Scientist: The target is a DUF1579 domain-containing protein from Sphingomonadaceae.

Target sequence: MRYLALLFALVATPALSASTPTDGAAALLAQTAGRWQGELAYRDYQSNSWQALPMTVTIAAQPDQVTTIRTAQFDDGPKTGIVTITTVTMVDPAAATVAYASFRRSRAPDSGSAKIDSVVPGVDAAHWTMVTTERRGDGNDMAQVRETTTRAGDTMTTLKEVNPDGDKQDVWLPRNRSVLRRTGS

Starting minibinder: MKRKKIEEIEGVKFFDWEDDDRFLLRVEKGFEDEVAEKIEEDEEFEIVADKLSEDENGVLFLLTPGYYED

Folding the sequences together gives this model.
């Protein structure tokens, strides 16, 4: 039969309904929508401790099912005041990546793309771990930047680590960590 | 940003890059006001220093762009 291509179309149709790792990632990220409160902590290597400042986050899932908008507010102290950073994040299922663009008053937008290295699902959409990496500038040097996000019910923790090209150690150094609790829809 | 210039200021224990717009600066007790003033007065940096914490290891500052204080 000349149109065994219809058989290929039927195979493609079931594949369109099948999940990929990045489709799962988009759904998990979209379900973080809501209001969150907690802190951003910096790693202080001298004292080997975490030094925190308060933050709030609002996440809005978009109708395209792959895009979220995250508005974070930080109390950066009396001289700086409240800083608002708005980040648009889009999952690309074909590339297994997360693209982002971040906006802050009086600063050029910061944009990039991170590879989704893993998504480890839990018992439901409120329990998972996602690891992403991106190679980008870190001060005057290039580094690998790894973000590990863990959701456990109403708690979401993100750890940012760096592996600088110039240190030749192939060691991941913690930079900062956020710990957020969901406070509303 | 001139990392080496900041690291050479008397009393600075370390200076580290956190993200594009933020830096962490640890200063020995007794030097915190002088170091913060030197950094904020230097037009090349265009940076504001906010105190995050203080302990036996000194004073920790968050350095951010000075969009309040052009």
């Amino acid at each position: 039969m000349r149109y065994l291509a219809l058989l290929f179309a039927l195979v493609a149709t079931p594949a369109l309904s099948a999940s990929t790792p990045t489709d799962g990632a988009a759904a998990l990220l979209a379900q973080t929508a809501g209001r969150w409160q907690g802190e951003l902590a910096y790693r202080d290597y001298q004292s080997n401790s975490w030094q925190a400042l308060p933050m709030t986050v609002t996440i809005a899932a978009q109708p395209d099912q792959v895009t979220t908008i995250r508005t974070a507010q930080f109390d950066d102290g009396p001289k700086t005041g409240i800083v608002t950073i708005t980040t648009v994040t889009m999952v690309d299922p074909a590339a297994a990546t997360v693209a982002y663009a971040s906006f802050r008053r009086s600063r050029a937008p910061d944009s990039g793309s991170a590879k989704i290295d893993s998504v480890v699902p839990g018992v439901d959409a409120a329990h998972w771990t996602m690891v992403t990496t991106e190679r980008r500038g870190d001060g005057n040097d290039m580094a690998q930047v790894r973000e590990t996000t863990t959701r456990a019910g109403d708690t979401m923790t993100t750890l940012k680590e760096v592996n600088p090209d110039g240190d030749k150690q192939d060691v991941w150094l913690p930079r900062n960590r956020s710990v957020l609790r969901r406070t509303g829809s | 940003m001139k990392r080496k210039k900041i690291e050479e200021i008397e009393g600075v224990k370390f200076f580290d890059w956190e993200d594009d717009d933020r830096f962490l600066l640890r200063v020995e007790k007794g030097f915190e006001d002088e170091v913060a003033e030197k950094i904020e007065e230097d037009e090349e940096f265009e940076i504001v220093a906010d105190k995050l914490s203080e302990d036996e290891n000194g004073v920790l500052f968050l350095l951010t762009p000075g969009y309040y204080e052009d």

All structures here are computed models, and all binding outcomes are predictions rather than measurements. What does D20Y+L62K do to the binder in the first round?

Colleague: Predicted affinity is lower. The binder's loop residue Asp20 starts near the like-charged target Asp110, while Leu62, on strand 4, rests against target Tyr42 and Asp76. The variant has no reliable pose, so a penalty for burying lysine's charge is only a possibility.

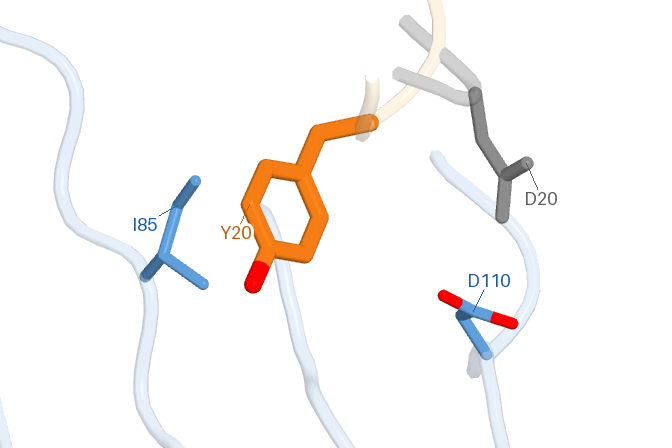
D20Y is overlaid on the earlier pose near target Ile85 and Asp110, with the old side chain gray, the new one orange and target residues blue. Dashes in these pictures mark polar contacts in a single prediction; the discussion ignores those that don't recur across predictions.

Scientist: Back on the starting design, what about K13Y+S53H?

Colleague: It is expected to reduce affinity. Binder Lys13, on strand 1, touches target Gln46, and Ser53, on strand 3, hydrogen-bonds to target Gln51. Rings may fit awkwardly here, but the new complex is too uncertain to implicate either replacement.

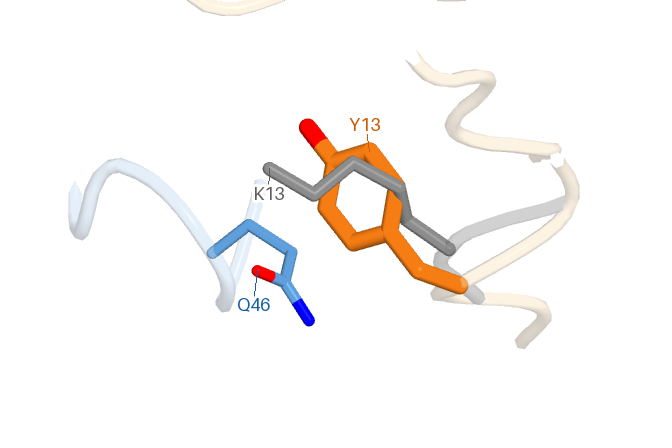
K13Y is overlaid on the earlier pose beside target Gln46.

Scientist: And W17Y alone?

Colleague: That is predicted to be tolerated, without a gain, so the baseline stays. Tyrosine keeps this strand 1 position's contact with target Gly139 and backbone hydrogen bond to Arg175, and adds contact with Asp138. A backbone bond plausibly doesn't need tryptophan's large ring.

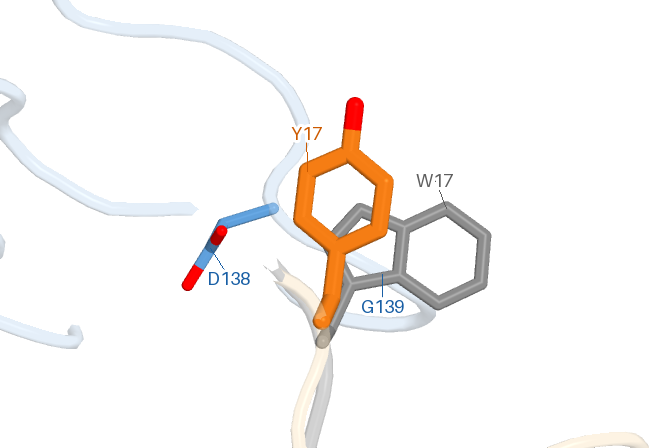
W17Y is shown with target Asp138 and Gly139.

Scientist: How does L62Y+P65Q fare?

Colleague: The variant is predicted to bind more weakly. Both replacements alter strand 4, where Leu62 meets target Tyr42 and Asp76, and Pro65 lies against target Arg104 and Arg107. Larger side chains might disrupt that packing, though no dependable pose shows how.

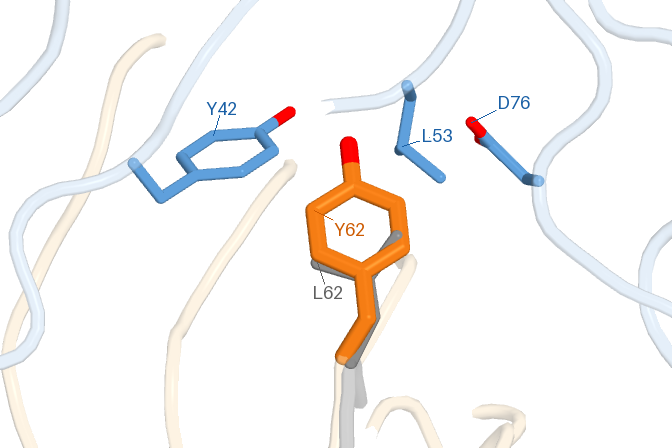
L62Y is shown with target Tyr42, Leu53 and Asp76.

Scientist: What about the pairing D50Y+L62Y?

Colleague: This too is predicted to be damaging. Binder Asp50, on strand 3, nestles against the target loop from Asp76 to Thr80, hydrogen-bonding to the Lys79 backbone and to Thr80. Tyrosine may be too bulky there or at position 62, but the variant cannot be placed reliably.

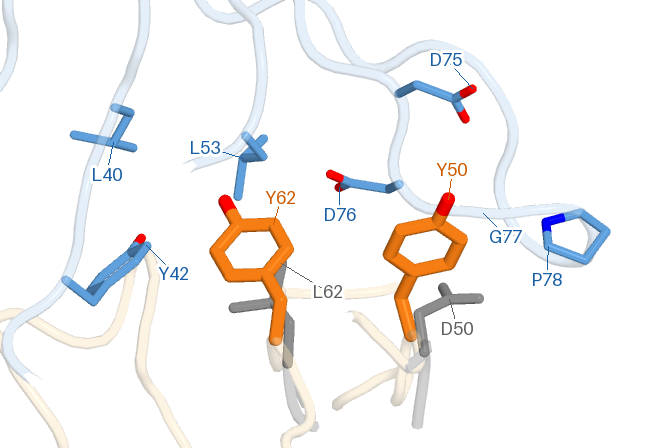
D50Y+L62Y is shown with target Tyr42, Leu53 and Asp75 through Pro78.

Scientist: What comes of L52I+T64H?

Colleague: Predicted affinity is about the same, so neither is kept. On strand 3, Ile52 nearly loses leucine's contact with target Leu53. On strand 4, His64 trades threonine's hydrogen bond to target Thr80 for bonds to Asp76 and Arg104. The effects may cancel, or both may be small.

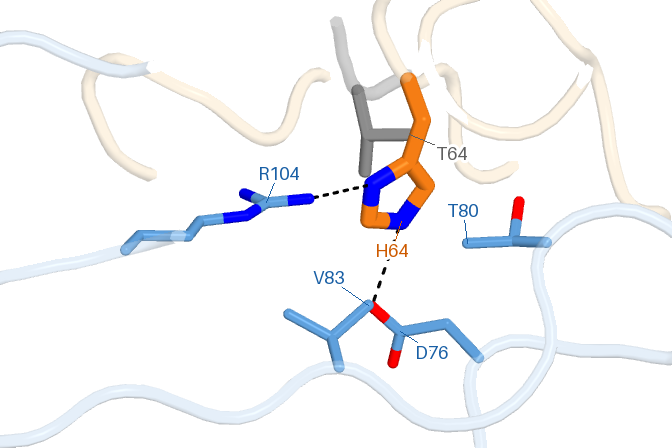
T64H is shown among target Asp76, Thr80, Val83 and Arg104.

Scientist: And the round with W17R+D50N?

Colleague: Predicted affinity is higher, and this becomes the baseline. Binder Arg17 retains tryptophan's contacts with target Gly139 and Arg175. Binder Asn50 still hydrogen-bonds to Thr80, while its backbone partners shift from target Lys79 and Thr80 to Asp76 and Lys79. Unlike aspartate, asparagine can donate hydrogen bonds and brings no negative charge toward Asp76. That may help, but Arg17 could contribute too.

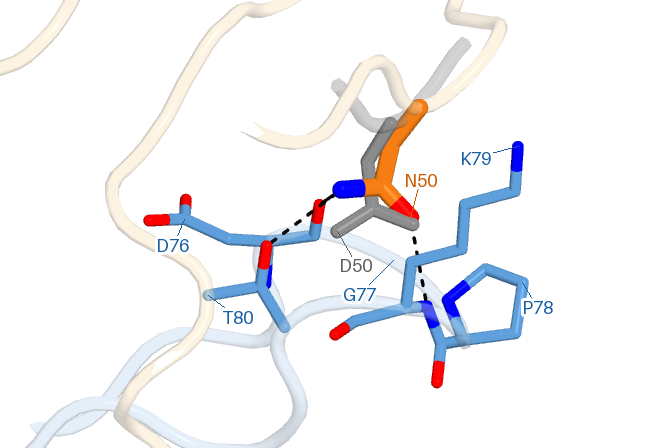
D50N is shown beside the target loop from Asp76 to Thr80.

Scientist: From that baseline, what does R26Y+N50H do?

Colleague: It is expected to reduce affinity sharply. Binder Arg26, on strand 2, forms a salt bridge with target Asp44 that tyrosine cannot make, and histidine may not reproduce Asn50's bonds to the target loop. With no trustworthy pose, both explanations are inferences.

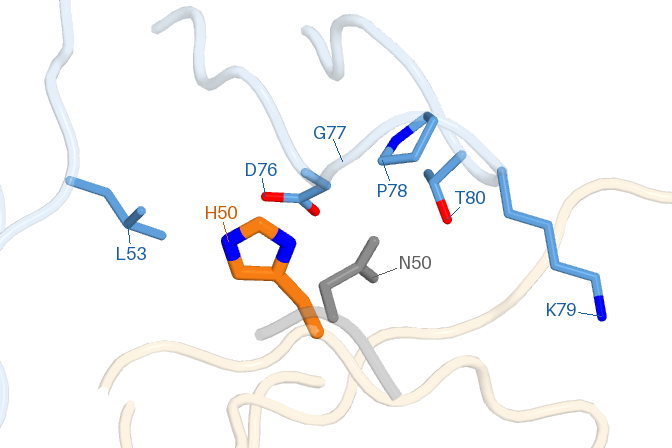
N50H is shown with target Leu53 and Asp76 through Thr80.

Scientist: And R26G+N50E at the same positions?

Colleague: Predicted affinity is again far lower, with no convincing pose. Glycine gives up the bridge to target Asp44 and may loosen the strand, while glutamate puts a longer, negative side chain where Asn50 meets target Asp76.

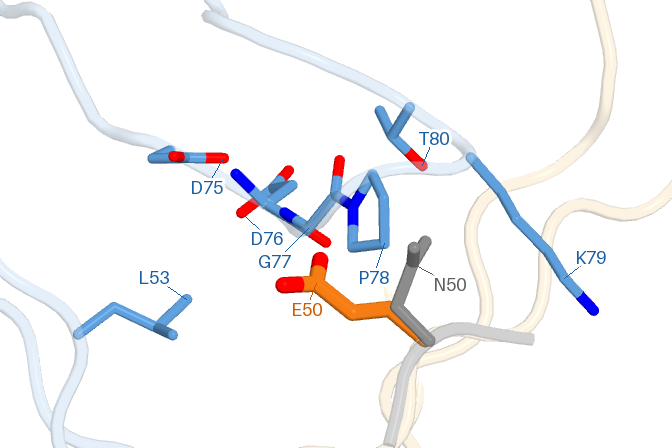
N50E is overlaid on the earlier pose near target Leu53 and Asp75 through Thr80.

Scientist: What happens with K13H by itself?

Colleague: It is predicted to be advantageous and joins the baseline. Binder Lys13 only grazes target Gln46 by now, whereas histidine sits against it and makes a hydrogen bond. Binder Arg26 also gains a bond to Gln46, so a better polar fit around that glutamine is a likely reason.

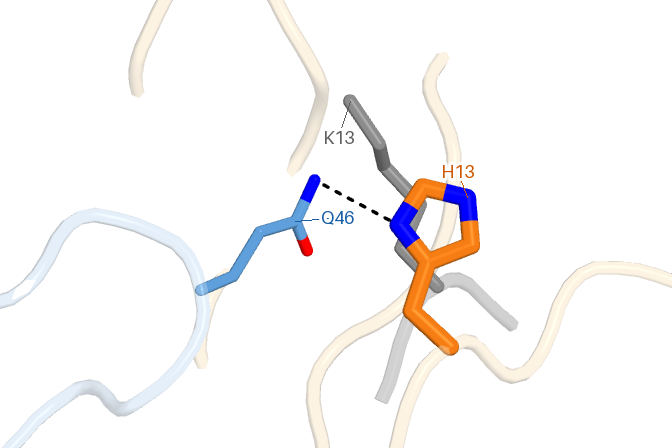
K13H is shown beside target Gln46.

Scientist: How about D16S?

Colleague: Predicted affinity hardly moves, and Asp16 stays. This strand 1 residue touches target Tyr45 and forms a salt bridge with Arg175, while serine scarcely reaches either. The contacts don't explain why that loss costs so little.

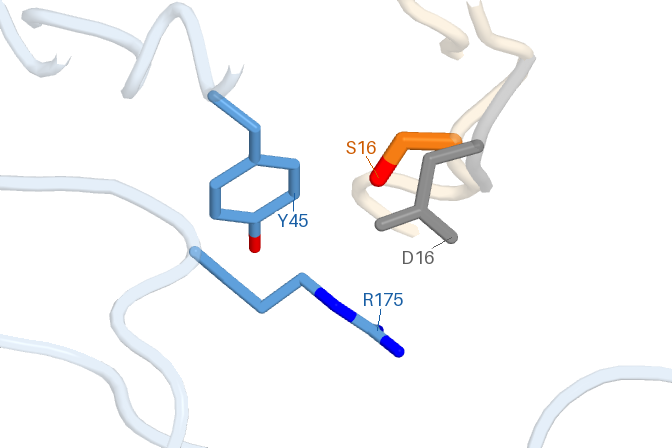
D16S is shown with target Tyr45 and Arg175.

Scientist: What is the outcome for T64N+Y67D?

Colleague: The pair is expected to enhance affinity and is carried forward. Binder Asn64 hydrogen-bonds to target Asp76 and Arg104 instead of Thr80. In the following loop, Asp67 gives up tyrosine's contact with target Ser106 and just brushes Arg105. Binder Asp19 also switches from target Arg104 to Lys160 and Asn176, while His13 loses its hydrogen bond. His64 has the same bonding partners in the L52I+T64H round without a gain, so those bonds may not be the whole explanation.

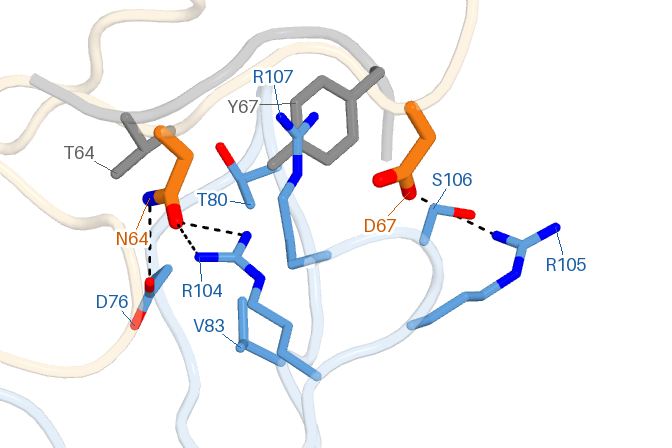
T64N+Y67D is shown with target Asp76, Thr80, Val83 and Arg104 through Arg107.

Scientist: And N50Y+L62Y on that design?

Colleague: It is predicted to bind far more weakly. Binder Asn50's amide, which bonds to the target loop, is removed, along with Leu62's aliphatic surface against target Tyr42 and Asp76. Crowding is plausible, though the new geometry is unresolved.

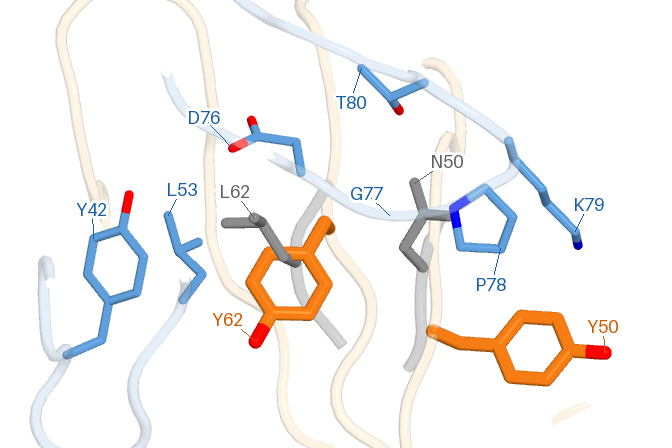
N50Y+L62Y is overlaid on the earlier pose near target Tyr42, Leu53 and Asp76 through Thr80.

Scientist: What does A49V+L62I give?

Colleague: Higher predicted affinity, and a new baseline. Val49 on strand 3, like alanine, only skims target Lys79, and binder Ile62 keeps leucine's partners, Tyr42 and Asp76. Elsewhere, binder Asp16 gains packing against target Tyr45, and Arg17 against target Asp138 and Arg175. The local contacts don't explain the gain, but beta-branched residues favor strands and might steady the sheet.

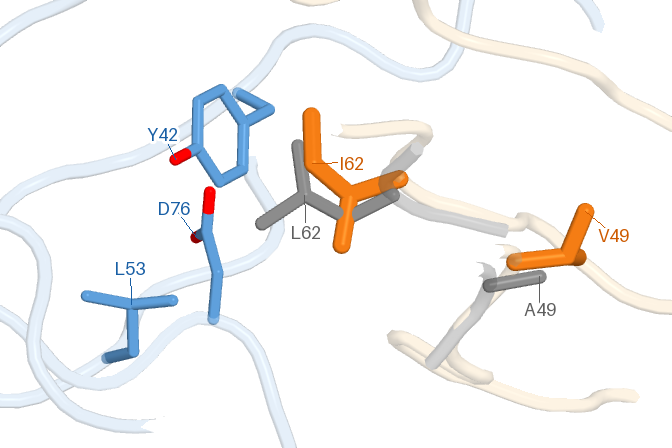
A49V+L62I is shown with target Tyr42, Leu53 and Asp76.

Scientist: How does D16S fare on this baseline?

Colleague: Here it is predicted to be damaging, so it is dropped. Binder Ser16 touches target Tyr42 instead of Tyr45. Despite some new contacts nearby, binder Phe14 loses target Tyr45 and Gln46, and Arg17 loses its packing against target Asp138. Strand 1 seems to settle differently, suggesting that this replacement's effect depends on its surroundings.

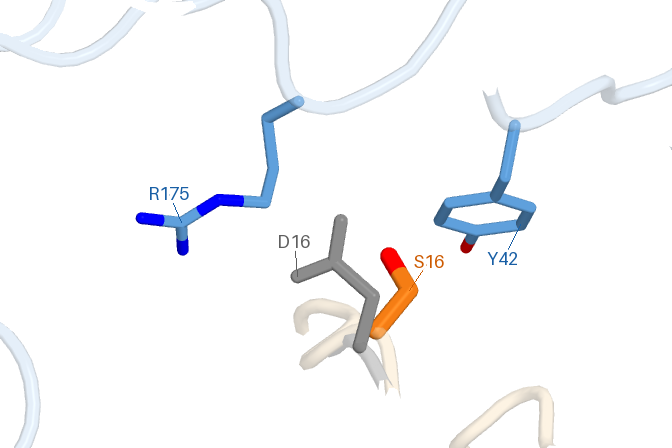
D16S is shown near target Tyr42 and Arg175, with the old binder overlaid on the new pose.

Scientist: Which design is best overall?

Colleague: The one carrying K13H+W17R+A49V+D50N+L62I+T64N+Y67D, which is predicted to bind far more tightly than the start, with a confidently modelled interface.

Final sequence: MKRKKIEEIEGVHFFDREDDDRFLLRVEKGFEDEVAEKIEEDEEFEIVVNKLSEDENGVLFILNPGDYED

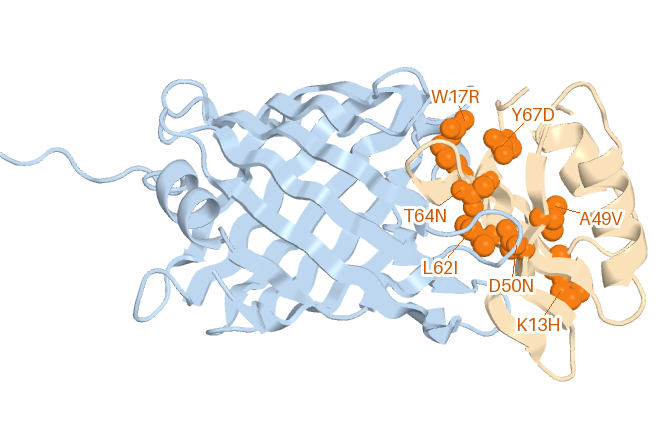
The final complex shows the target in pale blue and the binder in pale orange, with side chains that differ from the start as orange spheres.

Scientist: So what does this target want from a binder?

Colleague: The predictions favor compact amides at binder positions 50 and 64, bonding to the target's Asp76 to Thr80 loop and Arg104. They favor aliphatic residues at 24, 52 and 62 around target Tyr42, with Arg22 and Arg26 pairing with target Asp76 and Asp44. Along strand 1, they favor His13 against target Gln46, Asp16 against Tyr45, and Arg17 pairing with Asp138 while keeping its backbone bond to Arg175.

They argue against bulky or long acidic residues at 50, tyrosine or lysine at 62, and removing Arg26. Those warnings all come from paired replacements, and among the predicted gains only His13's is isolated.